# Editing a minibinder against a DUF1579 protein

The site on this DUF1579 domain-containing protein from an Aliiglaciecola bacterium poses a problem of mixed chemistry. Its strands present tyrosine and tryptophan rings, while the loops around them set prolines among polar and charged side chains. A binder has to cover the nonpolar patches without stranding the polar groups beside them.

Target sequence: MVLSVNCHSLLYAQPSKLYQYEPSVKHPYGVVNPKAPEQIRDFAALVGNSQCQSTARNPDGTWQQPEAILWRYKYIMNGLAIQDETLKPDGSHSGSIRQYLPDEKKWFVHYYSSSSPTTALPAWSGNKTKDGNIILYREQKAPNGMEGFYRITFFDISDAKFEWKGEWVDKEEKIVYPTWKISCKKKV

Starting binder, 68 residues: SKSEEIFLYAIVVMQQAENVGIMGLDKEKTLKSIDKFLKFAKKNGTKEEIKVYKKVFEKRKKKVKKLN

Modelled complex:
């Protein structure tokens, strides 16, 4: 007389499998989930800690002195998404949650900050380009009413370093005005 | 041109003002930057340009003043 109910057949997932790609002692920045969209890997080279120089443009058109920031990327949501956070010298923190939505065929990036928490997170959207850059847009009308975007570009991406630039552009991207740049090196 | 100079100036100042809470920019420096821009626009812009920029930047100043 054998109890034929197989309790092993009722186990669909173990708690450790629900978290196995999270940041851990072995993988401090997490790992990609094999079931994630292929595009989750678009940010893979940025995963880790980076030491960066951040330079903003002055209203007179000159560039400010560079400011050192720390910039960390990691996998979150069990390797299904990416989170970044920056730390500035004044102790302020900011970051984004980055998700690729296959049905929209786009990345969506939602920004948050310790210095100005908000009820509605500003968002950017975009994609990796054929030349290996990542370009994100947020609608931003110029103060004179001209329609346009703030355009973010990640470029020169490698395992050792990457570049970031922020530009105001009109709708046809014929006017391009750089207002921010960040140059990053991966920490050991 | 003067109109182009005012336009590029305005883009940077508005971006700073919009990012005070997002990028941790200094609230007081941002308010001063808006005032400095409006003075520049008043000196160098057409009557119509001054009217447009004043409207949008006075609205932005109110939002910046509400931040902590």
């Amino acid at each position: 007389m054998v109890l034929s109910v197989n309790c092993h057949s009722l186990l669909y997932a173990q708690p450790s499998k629900l978290y196995q790609y999270e940041p851990s002692v072995k993988h401090p920045y997490g790992v990609v989930n094999p079931k994630a969209p292929e595009q989750i890997r678009d940010f893979a080279a940025l995963v880790g800690n980076s030491q960066c120089q951040s330079t903003a443009r002055n209203p007179d058109g000159t560039w400010q002195q560079p400011e050192a920031i720390l910039w960390r990327y990691k996998y979150i949501m069990n390797g299904l998404a990416i989170q970044d956070e920056t730390l500035k010298p004044d102790g302020s923190h900011s970051g984004s949650i980055r998700q690729y939505l296959p049905d929209e065929k786009k990345w969506f990036v939602h920004y948050y900050s310790s210095s100005s928490p908000t009820t509605a997170l500003p968002a950017w959207s975009g994609n990796k380009t054929k030349d290996g850059n990542i370009i994100l847009y947020r609608e931003q009308k110029a103060p004179n009413g001209m329609e346009g975007f703030y355009r973010i570009t990640f470029f020169d991406i490698s395992d050792a370093k990457f570049e970031w630039k922020g530009e105001w552009v009109d709708k046809e991207e014929k006017i391009v005005y750089p207002t921010w740049k960040i140059s990053c090196k991966k920490k050991v | 041109s003067k109109s182009e100079e005012i336009f590029l100036y305005a883009i940077v100042v508005m971006q700073q003002a919009e990012n005070v809470g997002i990028m941790g920019l200094d609230k007081e420096k941002t308010l001063k930057s808006i005032d400095k821009f409006l003075k520049f626009a008043k000196k160098n812009g057409t009557k119509e340009e001054i009217k447009v920029y004043k409207k949008v930047f006075e609205k932005r100043k109110k939002k910046v003043k509400k931040l902590n």

Helix 1 of the binder runs between two target prolines, P59 and P143, and meets the target's W168 and Y177. The loop after it reaches the target's Y111 and W180, and helix 3 leans against P143 and N144. All structures and outcomes here come from computational prediction, with nothing measured at the bench. Each design is compared with the reference, the best design up to that point.

## L8Q

L8Q is predicted to weaken binding sharply. The binder's L8, in helix 1, lies against the ring of target Y177, and glutamine keeps that contact. The likely trouble is its chemistry: an amide that would prefer water or a hydrogen-bond partner replaces a hydrocarbon well suited to an aromatic surface. Leucine stays.

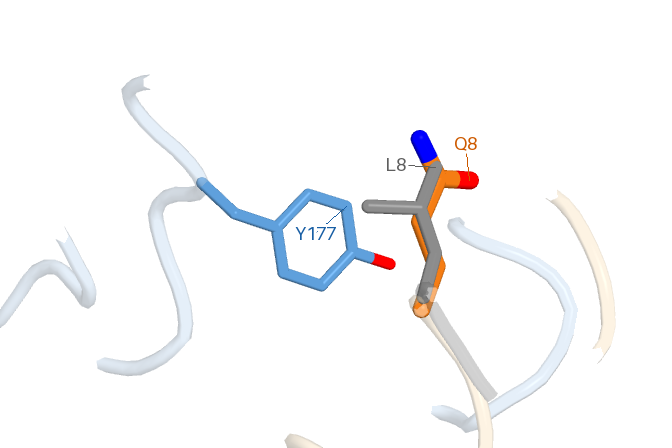
L8Q beside target Y177, with the old side chain in gray, the new one in orange and the target in blue. In every panel, a dashed line is a polar contact in that particular model; the text counts only contacts that most of the models share.

## A10G

With A10G, predicted binding weakens. The methyl group of binder A10 rests on target P143, which glycine only grazes. Binder I11 gains neighbors, but F7 loses target M146. Glycine probably costs both a small nonpolar contact and some stability in helix 1, and the edit is dropped.

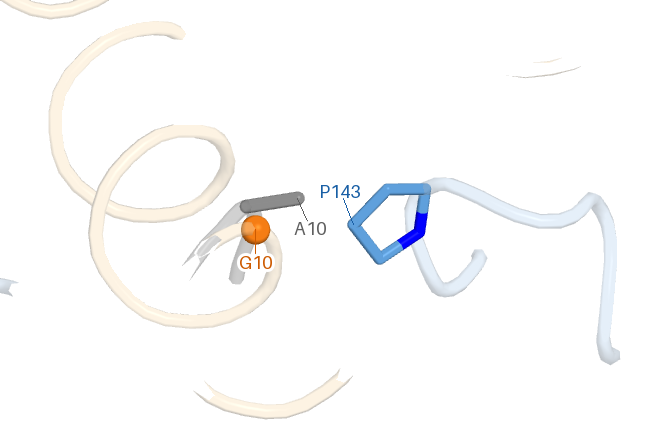
A10G next to target P143.

## F7Y

F7Y brings a large predicted loss of binding. In the reference, this helix 1 phenylalanine nestles among target A142, N144, M146 and W168. The tyrosine version cannot be placed on the target with confidence, so its contacts are unknown. Plausibly this mostly nonpolar niche has no room or partner for a hydroxyl. F7 is kept.

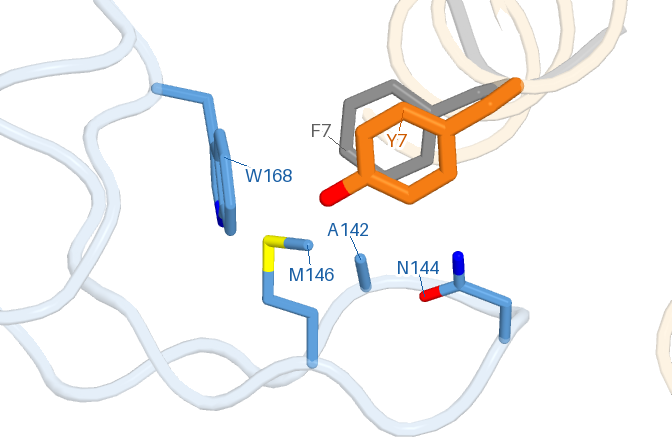
F7Y with target A142, N144, M146 and W168.

## Y53M

Y53M is also predicted to weaken binding greatly. From helix 3, the binder's Y53 covers target P143 and N144, and with methionine no reliable arrangement of the complex emerges. Aromatic rings stack well against proline, and a flexible thioether may be a poor substitute, though the tyrosine could also be bracing the binder's own fold. It remains in place.

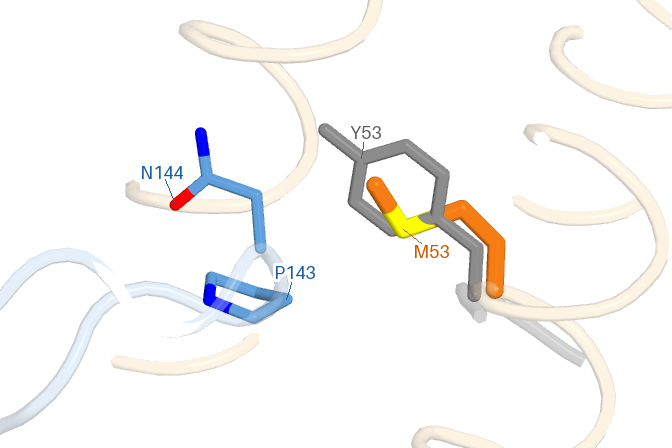
Y53M near target P143 and N144.

## Y9R

Y9R is predicted to strengthen binding. The binder's Y9, in helix 1, touches target P59. Arginine keeps that contact and extends to D60, so a positive charge near an acidic residue is a reasonable explanation, although no salt bridge is seen. Binder Q15 also gains a hydrogen bond to target Q140 and packing against T179, while V12 leaves target Y177. This design becomes the reference.

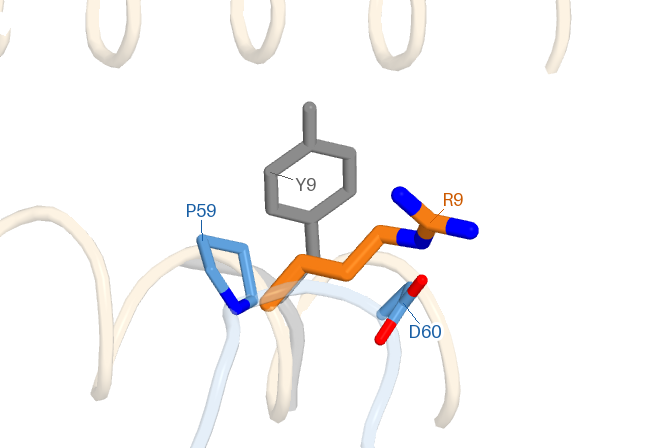
Y9R alongside target P59 and D60.

## M23F

M23F leaves predicted binding about the same. Methionine in the binder's loop lies against target W180, and phenylalanine does likewise. Either nonpolar side chain seems able to cover the indole, with no evident benefit from a ring. The reference keeps methionine.

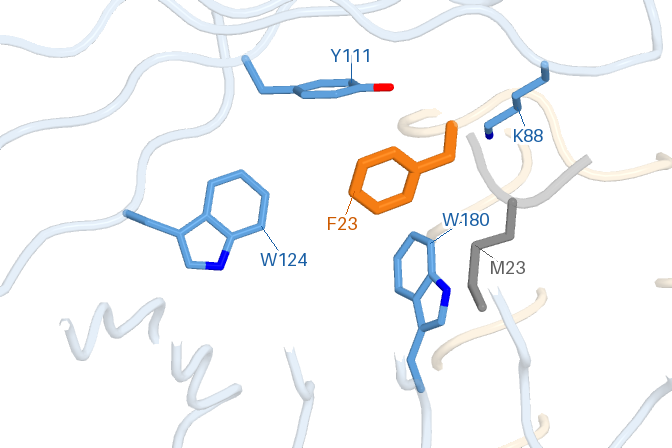
M23F with target K88, Y111, W124 and W180, the old binder overlaid on the new pose.

## G21A

G21A makes little difference to predicted binding. The backbone of binder G21, in the same loop, hydrogen-bonds to target S115, whereas alanine merely brushes S116. Binder I22 and M23 pick up target P122 and Y111, and Q15 loses its hold on T179, among other changes. The gains and losses may roughly cancel, and the edit is not adopted.

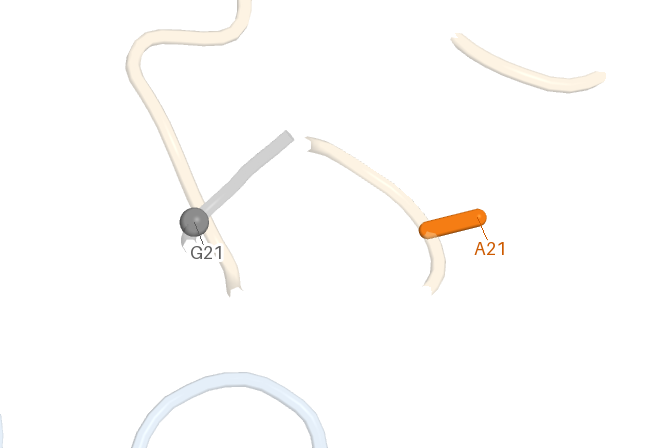
G21A, with the old binder overlaid on the new pose and no target residue near enough to draw.

## F57W

Predicted binding is essentially unchanged by F57W. Both rings reach from the binder's helix 3 to target P143, and the larger indole finds no further partner. Binder I11 and V12 gain contacts, while Q15 loses its hydrogen bond to target T179. Phenylalanine apparently supplies enough aromatic surface already, and it stays.

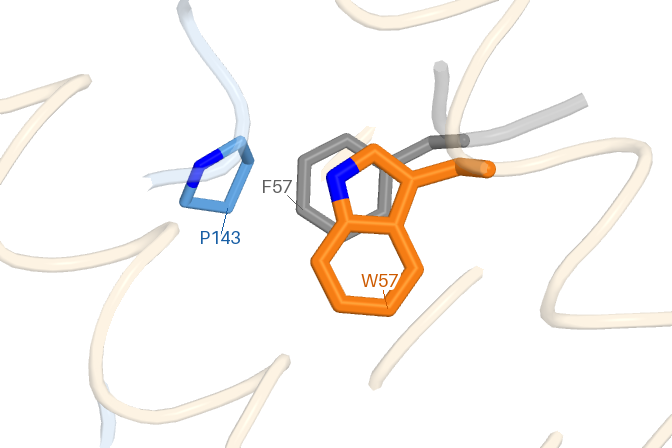
F57W against target P143.

## G24R

G24R is predicted to be roughly neutral for binding. Glycine in the binder's loop only skims target K88 and D90, while arginine forms a hydrogen bond to S116. Such a bond may do little more than replace one to water, at the price of ordering a long side chain. Glycine is retained.

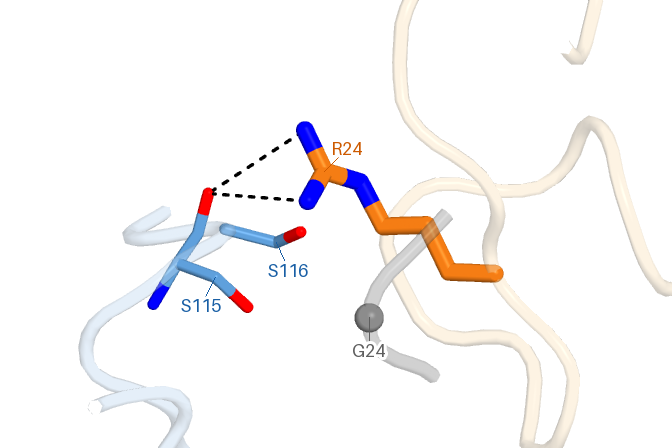
G24R near target S115 and S116, with the old binder overlaid on the new pose.

## V12Y

V12Y is predicted to weaken binding severely. The binder's V12, in helix 1, fits against target N58 and P59. Tyrosine gives up N58 but hydrogen-bonds to R57 and touches P59, G61 and T179, while binder Q15 loses its bond to T179. That bond also disappears in neutral designs, so it is unlikely to be the whole explanation. More probably the ring is too bulky to let the helix settle, despite its added contacts. Valine stays.

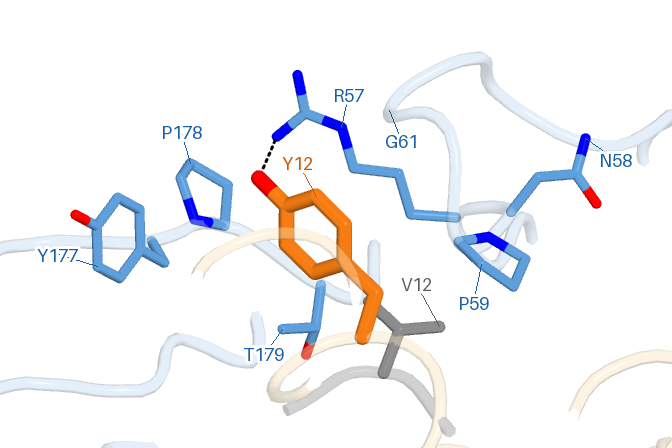
V12Y among target R57, N58, P59, G61, Y177, P178 and T179.

## L8A

L8A lowers the predicted strength of binding. Alanine at binder position 8 still reaches target Y177, and I11 adds target A142, but a methyl group offers much less surface than leucine. Taken with L8Q, this suggests that the position needs both nonpolar character and some size. The reference is unchanged.

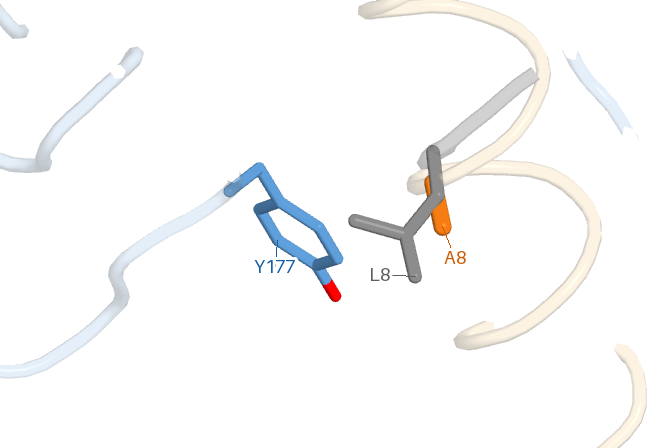
L8A beside target Y177.

## I11R

For I11R, the prediction is much weaker binding. The binder's I11 projects from helix 1 onto target W168, and the arginine design yields no trustworthy placement. Although arginine can stack on tryptophan, here it would probably force a long, charged group into a sheltered nonpolar space. The edit is discarded.

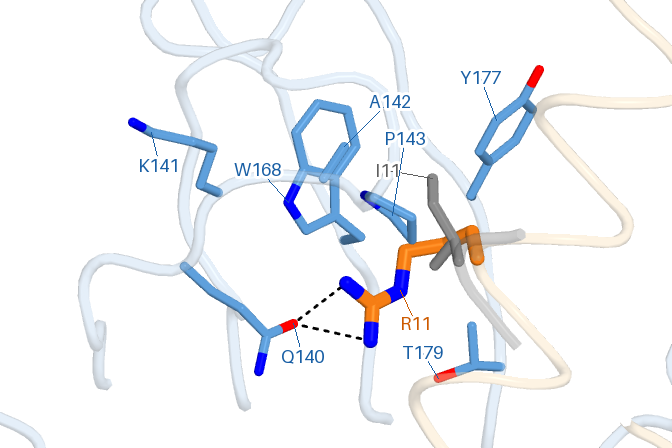
I11R with target Q140, K141, A142, P143, W168, Y177 and T179.

## I11N

I11N likewise causes a steep fall in predicted binding. Asparagine keeps the contact with target W168 and adds P143, but the binder shifts. Its V12 leaves target N58 and its Q15 leaves T179, while Q16, E18 and I22 find new partners. With both a long charged residue and a short neutral amide faring badly, polarity looks like the shared problem. Isoleucine is kept.

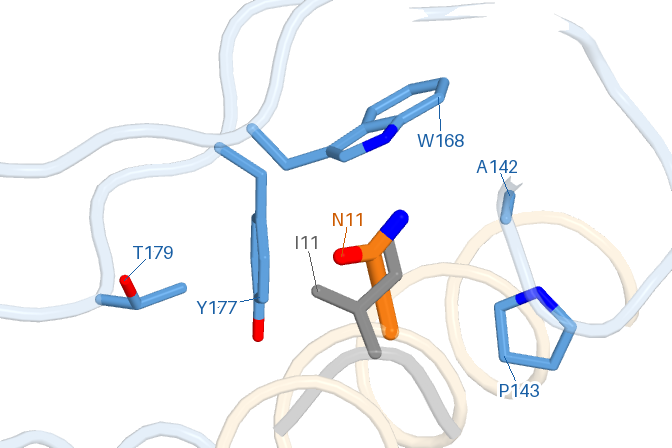
I11N among target A142, P143, W168, Y177 and T179.

## R9L

R9L is predicted to weaken binding substantially. The binder's R9 spans target P59 and D60, whereas leucine touches only D60. That puts a hydrocarbon beside a carboxylate and removes the positive charge, either of which could be costly. New contacts from binder I11 and V12 to target Y177 do not make up for it, and arginine stays in the reference.

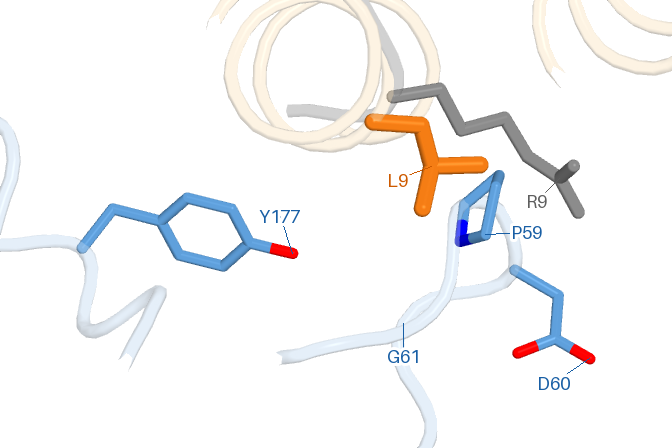
R9L near target P59, D60, G61 and Y177.

## R9K

With R9K, binding is predicted to strengthen. Lysine touches target P59 but no longer D60, so direct contact with the aspartate is evidently dispensable. Across tyrosine, arginine, leucine and lysine, the pattern suggests a preference for positive charge near this acidic loop. Local contacts do not explain why lysine outdoes arginine. Farther away, binder G21 gains a backbone hydrogen bond to target S92, and I22 settles against S92 and H93, which may contribute. The lysine design becomes the reference.

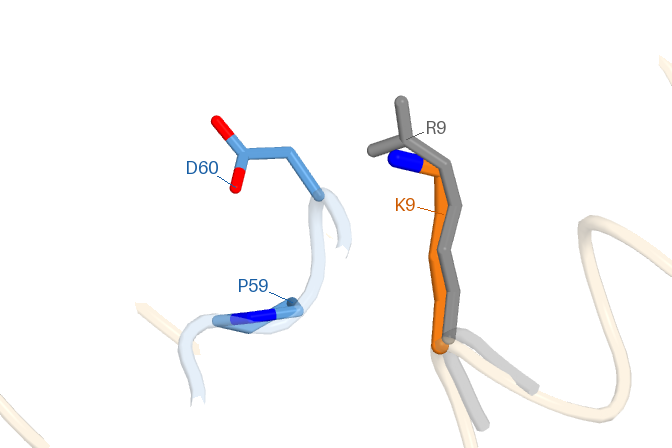
R9K alongside target P59 and D60.

## S33D

S33D is predicted to weaken binding. The binder's S33, in helix 2, is at the fringe of target P59, and aspartate makes fuller contact. It also brings negative charge toward the loop carrying target D60, a plausible source of repulsion. Binder Q15 loses target T179 and G21 loses its bond to S92, although I11 and I22 gain aromatic neighbors. Serine remains.

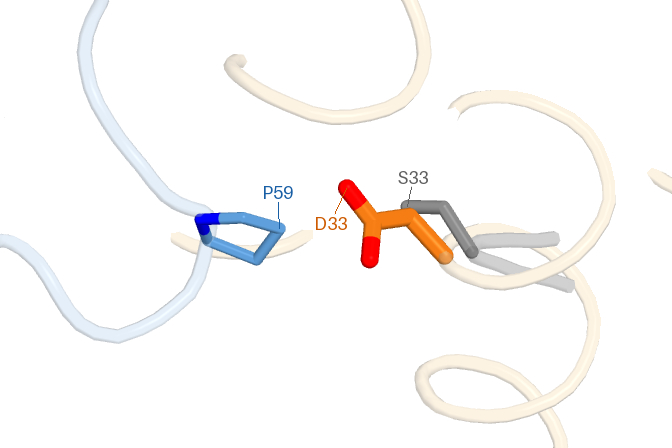
S33D next to target P59.

## M23Y

M23Y reduces predicted binding. In the current reference, binder M23 lies against target A56, T179 and W180, with a backbone hydrogen bond to Q64. Tyrosine keeps only W180 and adds Y111. Binder V20 and G21 lose backbone bonds to target S115 and K88, G21 gains one to S116, and K9 leaves P59. The ring seems to disturb the loop's seating. Since the neutral M23F was made on an earlier reference, the hydroxyl alone cannot be blamed. Methionine is retained.

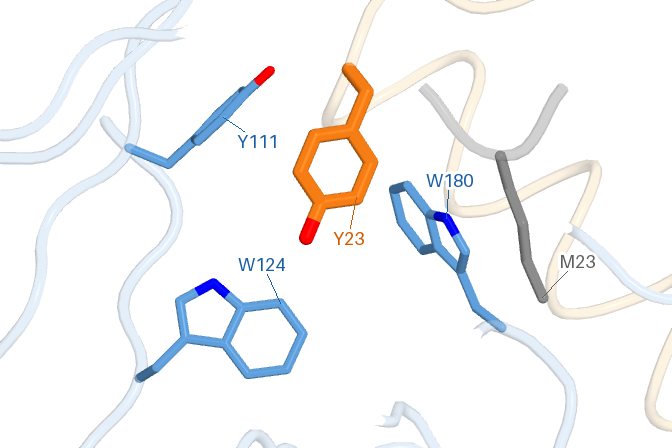
M23Y with target Y111, W124 and W180, the old binder overlaid on the new pose.

## M14Q

M14Q has no appreciable effect on predicted binding. Like methionine, glutamine reaches from the binder's helix 1 to target P143, and it adds a hydrogen bond to the backbone of K141. Binder E18 also bonds to target Q140. Having a partner for the amide may be what makes polarity acceptable here, but the edit is not carried forward.

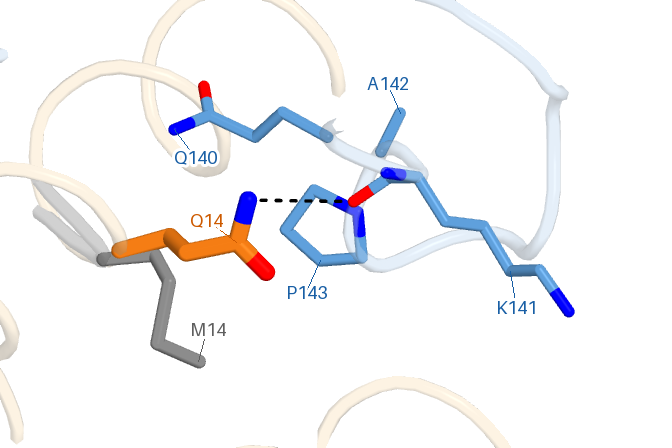
M14Q beside target Q140, K141, A142 and P143.

## The final design and what the target asks for

The best design differs from the start only by Y9K, reached by way of arginine. It is predicted to bind much more strongly than the starting binder, and its interface is modelled with confidence.

Final sequence: SKSEEIFLKAIVVMQQAENVGIMGLDKEKTLKSIDKFLKFAKKNGTKEEIKVYKKVFEKRKKKVKKLN

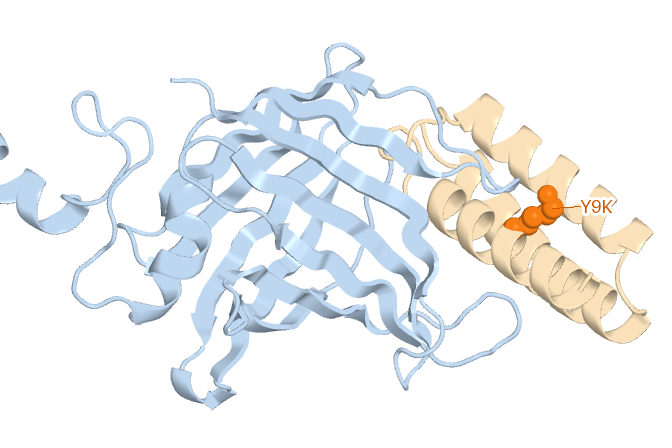
The final complex, with the target in pale blue, the binder in pale orange and the changed side chain as orange spheres.

The predictions favor a closely fitted nonpolar face on binder helix 1: phenylalanine at 7 and isoleucine at 11 against target W168, leucine at 8 against Y177, alanine at 10 against P143, and a compact valine at 12 beside N58 and P59. From helix 3, they favor tyrosine over methionine at 53, while either phenylalanine or tryptophan serves at 57. Near target P59 and D60 they favor a positive side chain at binder position 9, with lysine the best of those tried.

In the final model, binder Q15 hydrogen-bonds to target Q140 and T179, and the loop from V20 to M23 combines backbone hydrogen bonds with nonpolar cover for target W180. Positions 15, 20 and 22 are never edited, so their preferences remain untested. Binder positions 14, 21 and 24 each accept a substitution without predicted benefit.

The predictions argue against added polarity at binder positions 7, 8 and 11, smaller side chains at 8 and 10, a bulky ring at 12, leucine at 9, tyrosine at 23 and negative charge at 33. Extra contacts and hydrogen bonds are a poor guide by themselves, and appear to matter less here than side chains matched in size and chemistry to the surface they cover.